The starting design was a 79-residue helical minibinder that rested its third and fourth helices against the target, a bulb-type lectin domain-containing protein from Lysobacter. All structures and outcomes here were computed rather than measured, so each effect on binding reflects a model's judgment of the interface.

Target sequence: MTLAAKHWMRIALFGLWWACMHSAFAQSASKQIAQGTQLWAGEEIYSNNGQYKLSMQHDGNLVFYRVADLRPLWASGTHAAGGHRASFEAYGILTVRDFNDGILWSNASGWPGYFHPGIHWYLTDTGYFVALYQGSAVVRVLGRDPDRR

Starting binder sequence: MTEEERKEKAKELMELWEKAGDDREAQKEIIKKLIDVIDETGDPKLKIQKENLLKVLGYKDSNLKDAFYDVAYVLLDGL

The predicted pose of the binder on its target:
Amino acid sequence: MTLAAKHWMRIALFGLWWACMHSAFAQSASKQIAQGTQLWAGEEIYSNNGQYKLSMQHDGNLVFYRVADLRPLWASGTHAAGGHRASFEAYGILTVRDFNDGILWSNASGWPGYFHPGIHWYLTDTGYFVALYQGSAVVRVLGRDPDRR
Amino acid sequence: MTEEERKEKAKELMELWEKAGDDREAQKEIIKKLIDVIDETGDPKLKIQKENLLKVLGYKDSNLKDAFYDVAYVLLDGL
């Protein structure tokens, strides 16, 4: 009998089901950004509830915003360096690049952390810009709303 | 360890972090304490977080602040 079958047979353990459901809701409320996504100057990605956005700005900065008041929650800092495009690459690598594909900023710089094909970036409805392994394990937090609900 | 105990430990370490400022050796010691907290939780879901902390301690020029807060937020916010 598999572990999955044993857990199914214990479905009457309501407390466990409640905890799993809350975790699944938090993950399912997140906008996954597909590997290979390119975000060009002037383009934006919104969280599923529309309350947060990631903007690749014409000034070259990649910025995570709270939409209600346009409070910047995180930025790549590439506005002076000619940032043109955000590239969501395999293994959870995110770069901001110039017109010549030169890397101006990367989440991987100075970070020897966990890189894996199962890592994706997310904009959560609760105010995070975050990398998750297999949709659940936090690998990296770039942006966080300090007033999140 | 309960969720409330995890949050309390995260807050304590974040306070220590602010007092350490840019002192890299103090920062490393705080990260070691954070690893101890993870071990005390017994939570297998924190395996990747522990691995990341161990890696940044082994690298000369790693970003210790980002590594610390990435994990501190998991404990504090219940991510």

In helix 3, the binder's Ile48 packed on the target's Tyr114 and Tyr133, while Gln49 and Asn52 hydrogen-bonded to target backbone. Lys55, Val56 and Tyr59 gathered around the target's Pro112, in a loop beside Trp111. Along helix 4, the binder's Asp66 and Asp70 formed salt bridges with the target's Arg140, and Asp77 did so with Arg144 and Arg148.

Changes were always made to the binder, and each candidate was built from and compared with the baseline, the best design so far. Residues numbered above 100 belong to the target.

The first candidate, Tyr73Phe with Leu76Lys, gave a large predicted loss. In helix 4, position 73 kept its packing on Arg144 and gained a bond from its backbone to Tyr128, but left Val141. Lys76 made no steady contact, and Gln49, Asn52 and Asp77 lost hydrogen bonds. A positive charge near the target's arginines may have been unwelcome.

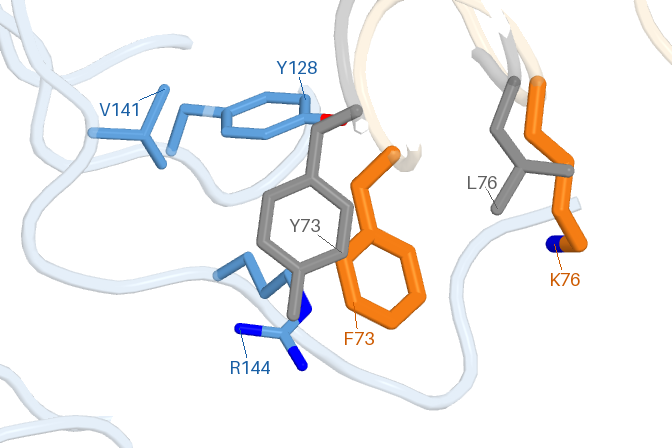
Tyr73Phe and Leu76Lys near Tyr128, Val141 and Arg144, with old side chains gray, new ones orange and target residues blue. These views use one predicted model apiece and draw its polar contacts as dashes; the text goes by what most predictions agree on, which may be fewer bonds.

Gln49Met with Lys55His made the binder much less likely to bind, by the model. Methionine traded glutamine's hydrogen bond to the Val138 backbone for packing, while histidine stayed on Pro112 and bonded to its backbone. In helix 4, Tyr73 left Val141 and Val74 left Val138, suggesting that local gains came at a cost elsewhere.

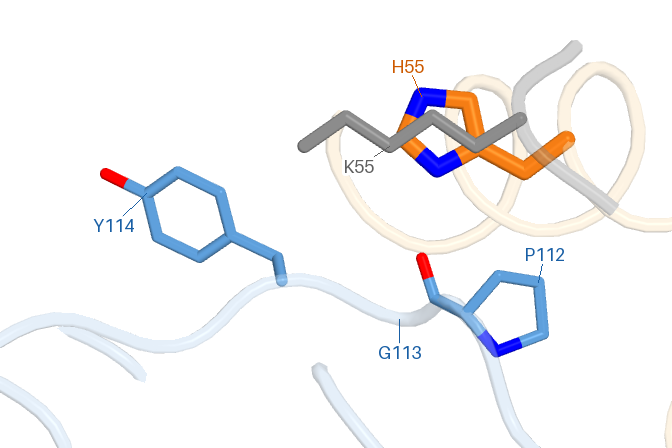
Lys55His beside the target's Pro112, Gly113 and Tyr114.

A predicted loss followed Asp61Phe and Ala67Phe, both in helix 4. Asp61 had only grazed Gly110, and its replacement found no steady partner. Phe67 extended alanine's contact with Trp111 to Pro112, but the Gln49 bond to Val138 disappeared. Perhaps the ring crowded the loop, or Phe61 left a hydrophobic surface exposed.

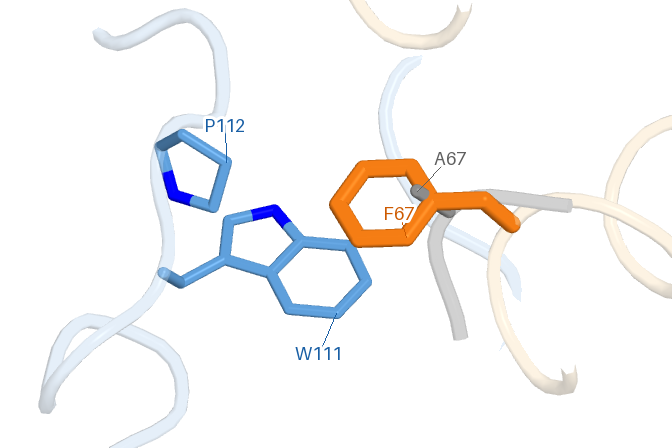
Ala67Phe with the target's Trp111 and Pro112.

Glu51Lys, Asn52Asp and Asp66Ser together brought a large predicted loss. The model could not place this candidate with confidence, so only the old contacts offered clues. Glu51 had hardly reached Tyr114, but Asn52 had bonded to its backbone, and aspartate lacks the amide's hydrogen-bond donor. Serine, meanwhile, could not replace Asp66's salt bridge with Arg140.

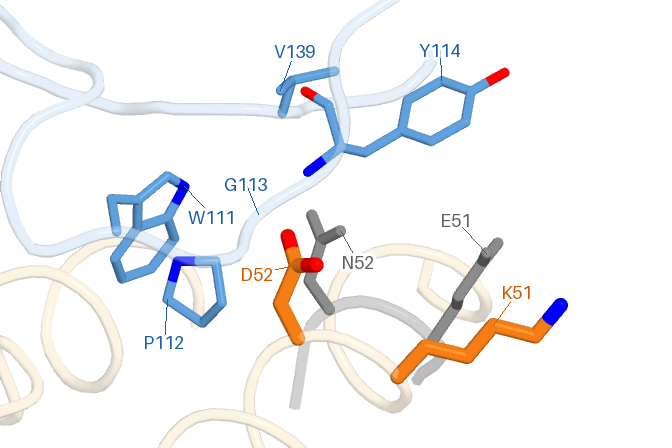
Asn52Asp and Glu51Lys near the target's Trp111 to Tyr114 and Val139.

With Ile48Val, Tyr59Glu and Leu79Phe, predicted binding fell sharply. The shorter valine held Tyr114 but lost Tyr133, and Glu59 put a charge against Pro112 where an aromatic ring had been. At the binder's tail, Phe79 added Leu132 to leucine's contacts with Tyr128 and Val138. Poorer hydrophobic packing along helix 3 may have outweighed that addition.

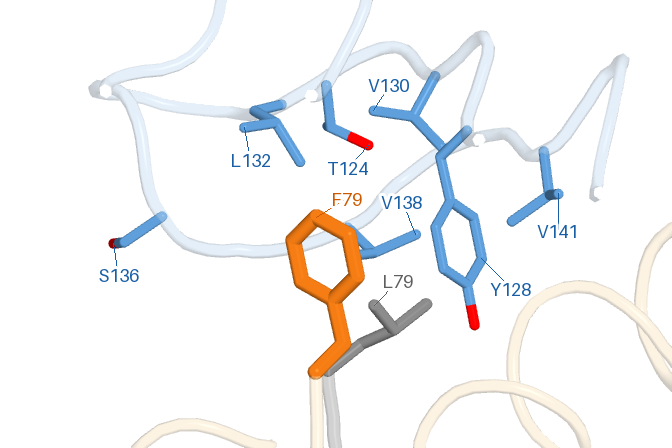
Leu79Phe among target residues including Tyr128, Val130, Leu132 and Val138.

The next candidate combined Ile48Phe, Tyr59Asn and Asn63Asp, and the predicted loss was large. Phe48 kept both target tyrosines and added Ala137, but Asn59 scarcely reached Pro112, and position 63 still only brushed Gly110. Asn52 lost its bond to Tyr114, and Ala67 left Trp111. A looser hold on the loop was a plausible cause.

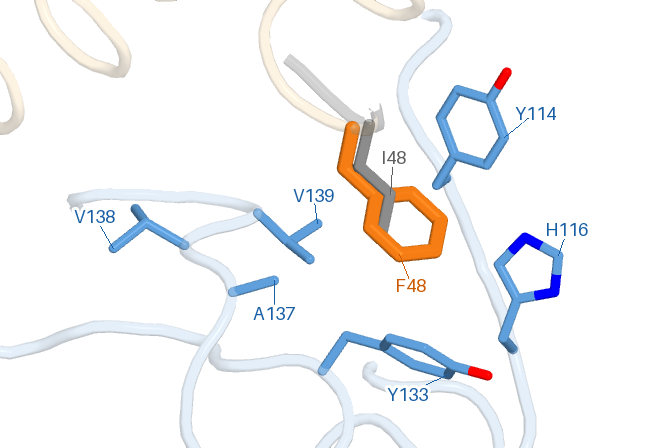
Ile48Phe near the target's Tyr114, Tyr133 and Ala137 to Val139.

Gln49Val and Asp70Gln left the design far less likely to bind, by the model. Val49 packed on Val138 and Val139 in place of glutamine's hydrogen bond. Gln70 kept the bond to the Val141 backbone and touched Trp111, but gave up Arg140. A neutral amide cannot form a salt bridge, which probably mattered here.

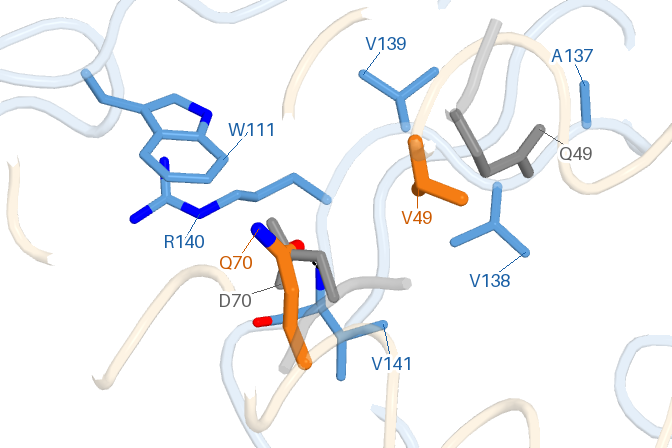
Asp70Gln and Gln49Val beside the target's Trp111 and Ala137 to Val141.

Val56Ile, Tyr73Ala and Leu79Gln produced a steep predicted loss. No reliable pose emerged. Alanine removed the ring that had lain on Val141 and Arg144, glutamine made the contact with Tyr128 and Val138 polar, and isoleucine added bulk at Trp111 and Pro112. Any of these could have disturbed the fit.

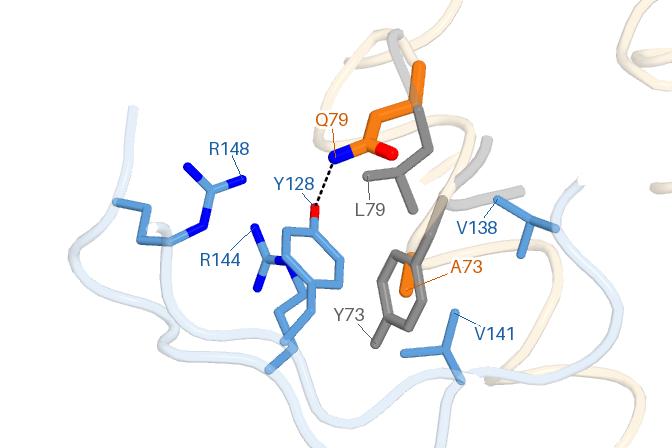
Tyr73Ala and Leu79Gln near the target's Tyr128, Val138, Val141, Arg144 and Arg148.

For Val56Glu, Ser62Ile and Asp77Arg, the model predicted a large loss. It also left the binder's placement uncertain. Val56 and Ser62 had both touched Pro112, and their replacements brought charge and bulk to that loop. Arg77 reversed the charge that had paired with Arg144 and Arg148, making repulsion a likely contributor.

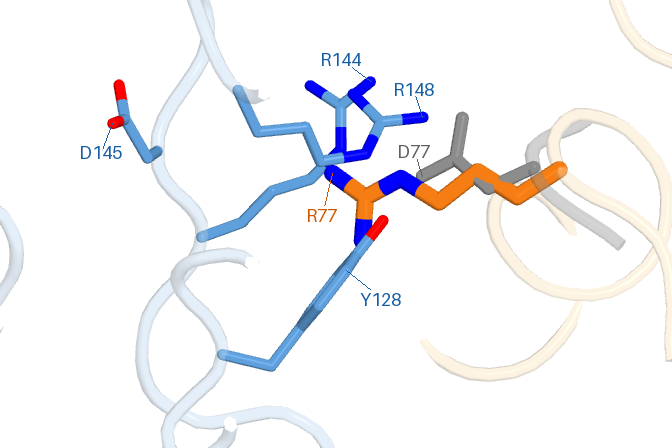
Asp77Arg, laid onto the earlier design's pose, with the target's Tyr128, Arg144, Asp145 and Arg148.

Gln49Ala with Asn63Tyr gave a predicted gain. Where Asn63 had merely brushed Gly110, tyrosine packed along Gly110, Trp111 and Pro112 and hydrogen-bonded to the backbones of Ser109 and Gly110. Ala49 and Lys45 bonded to Val138 backbone to backbone, and Ile48 added Ala137 and Val139, although Ala67 left Trp111 and Tyr73 left Val141.

Tyrosine offers both a flat ring and a hydroxyl, which seemed to suit this loop, and the small alanine may have let helix 3 settle against the strand. Neither change was tested alone, so the credit was shared. Both were carried into the new baseline.

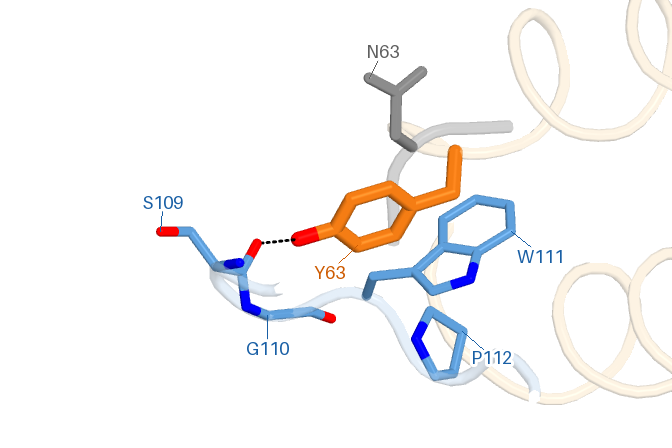
Asn63Tyr beside the target's Ser109, Gly110, Trp111 and Pro112.

Glu51Val, Asp70Trp and Gly78Leu made binding much less likely, by the model. No dependable pose was found. Glu51 had been peripheral, but tryptophan replaced the acid paired with Arg140 with a bulky neutral ring. Leucine may also have restricted the tail, where the Gly78 backbone had bonded to Tyr128.

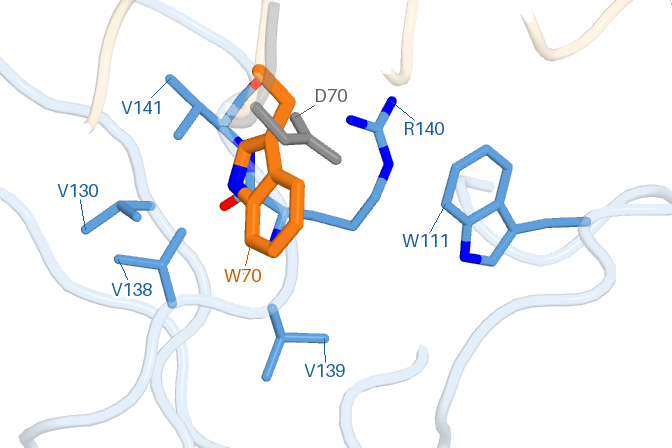
Asp70Trp, laid onto the earlier design's pose, near the target's Trp111, Val130 and Val138 to Val141.

Pairing Glu3Asp with Ile48Gln led to a predicted loss. Position 3, in helix 1, had no steady target contact in either form. Gln48 kept Tyr114 and Tyr133 but let go of Ala137 and Val139, and Asn52 slipped off Trp111. The likelier cause was the polar amide on a patch suited to hydrocarbon.

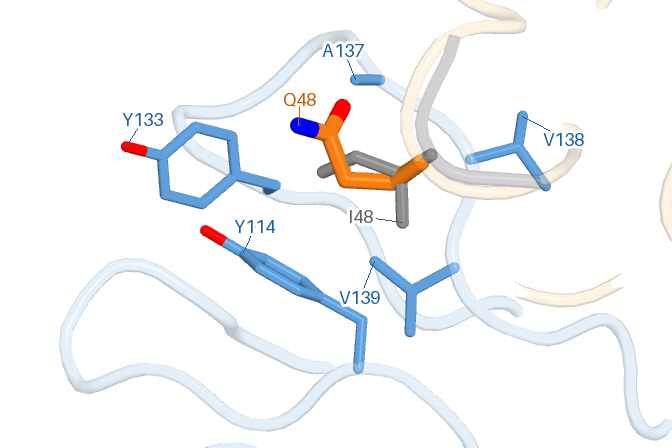
Ile48Gln with the target's Tyr114, Tyr133 and Ala137 to Val139.

The candidate with Glu3Ser, Glu51Asp and Tyr73Trp was more likely to bind, by the model. Neither Ser3 nor Asp51 made steady contact. Trp73 retained tyrosine's packing on Tyr128 and Arg144 and the bond from its backbone to Tyr128, while also reaching Val141. Elsewhere, Asp66 left Trp111, Gly78 lost its bond to Tyr128, and Leu79 left Val138.

The broad indole ring, able to span a valine and an arginine, was the most plausible source of the gain, though it was not isolated. All three changes entered the baseline.

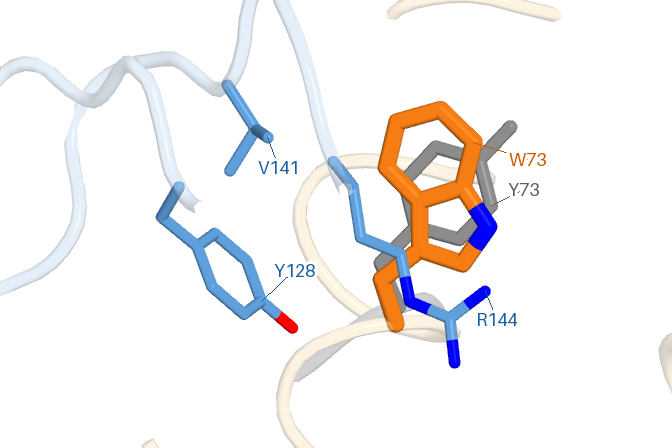
Tyr73Trp with the target's Tyr128, Val141 and Arg144.

Lys55Arg, Leu76Val and Asp77Asn came with a large predicted loss. Arg55 packed on Pro112 as lysine had, and Val76 gave up only a glancing touch on Arg144. Asn77, however, lost both the hydrogen bond to Tyr128 and the salt bridges to Arg144 and Arg148. Since asparagine resembles aspartate in shape, the missing charge was the leading suspect.

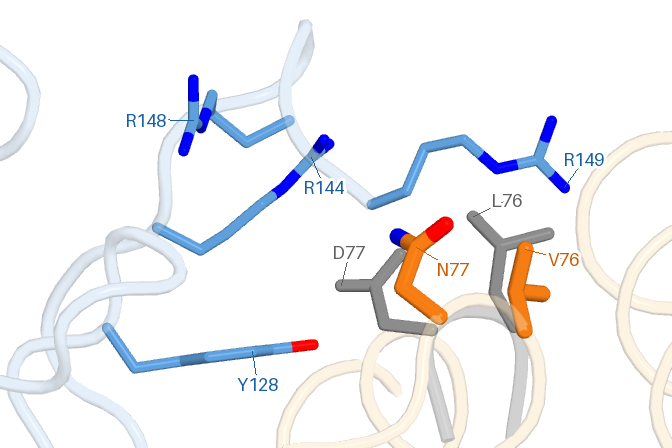
Asp77Asn and Leu76Val near the target's Tyr128, Arg144, Arg148 and Arg149.

Asp66Val with Leu76Ile lowered predicted binding greatly. Asp66 had been packing on Arg140 without a salt bridge in this baseline, and valine kept that contact and added Trp111. Ile76 had no steady partner. Across the interface, Lys55 and Val56 left Pro112, and Asn52 lost its bond to Tyr114. Both new residues are beta-branched and may have strained helix 4.

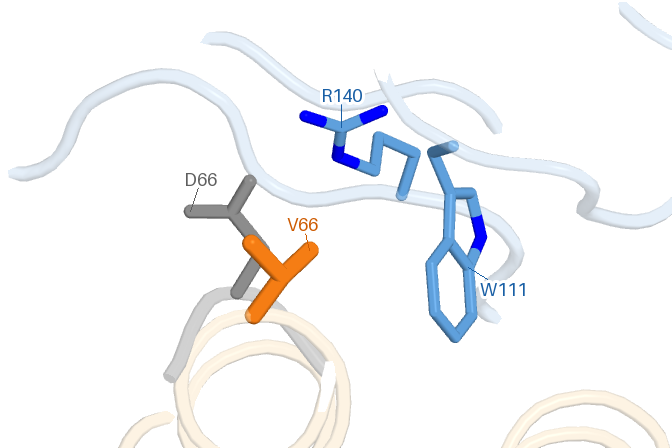
Asp66Val with the target's Trp111 and Arg140.

A large predicted loss accompanied Asp70Asn and Leu79Ile. Asn70 bonded to the backbones of Val139 and Val141 and still touched Arg140, but the salt bridge was gone. Ile79 added Val130 and Val138 to its Tyr128 contact, while Asn52, Val56 and Asp66 each lost packing. As with glutamine at position 70, hydrogen bonding apparently could not stand in for charge.

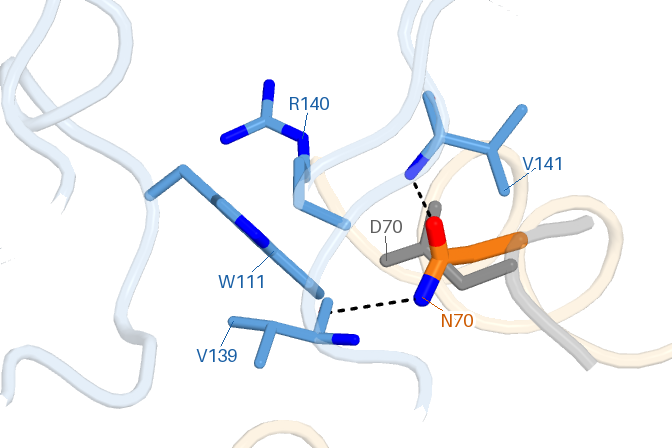
Asp70Asn near the target's Trp111, Val139, Arg140 and Val141.

Ala49Ser with Leu79Ala was less likely to bind, by the model. Ser49 bonded to the Val138 backbone in place of alanine's backbone-to-backbone link. Ala79 left Tyr128 and touched the target's Phe25 instead. Shortening the tail's hydrophobic side chain may have cost useful packing, though serine could also have contributed.

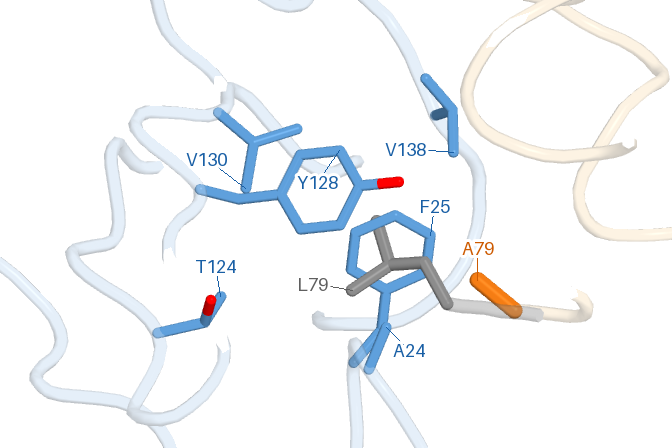
Leu79Ala among target residues including Phe25, Tyr128, Val130 and Val138.

The best design overall therefore carried Glu3Ser, Gln49Ala, Glu51Asp, Asn63Tyr and Tyr73Trp. It showed a large predicted gain over the start, and the model was confident of its interface.

Final binder sequence: MTSEERKEKAKELMELWEKAGDDREAQKEIIKKLIDVIDETGDPKLKIAKDNLLKVLGYKDSYLKDAFYDVAWVLLDGL

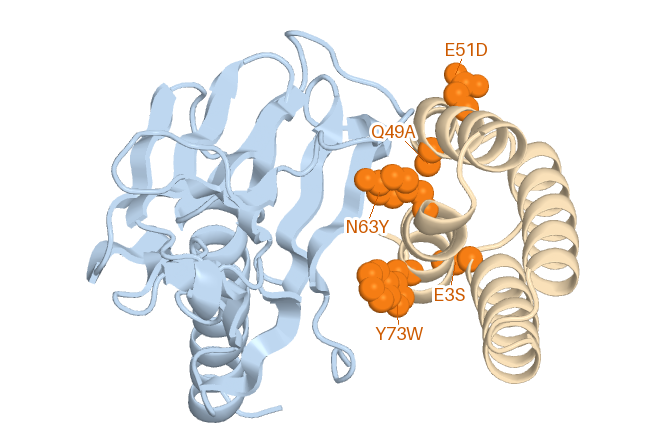
The final complex, with the target pale blue, the binder pale orange and side chains that differ from the start as orange spheres.

Because changes came in groups, the lessons for single positions remained inferences. Against the target's Ser109 to Tyr114 loop, the predictions favored tyrosines at binder positions 59 and 63, a compact hydrophobic Val56, Lys55 on Pro112, and the amide of Asn52 for backbone bonding. Beside the Val138 strand, they favored alanine at 49 and isoleucine at 48, which covered Tyr114, Tyr133 and Val139.

Toward the target's arginines, the predictions favored aspartates at binder positions 66, 70 and 77, with the last two forming the final salt bridges. They also favored tryptophan at 73 across Tyr128, Val141 and Arg144, and leucine at 79 on Tyr128. They argued against neutralizing or reversing those acids, putting charge at 56 or 59, or shrinking the ring at 73. They also warned against pursuing extra packing at the expense of a salt bridge or the hold on the loop.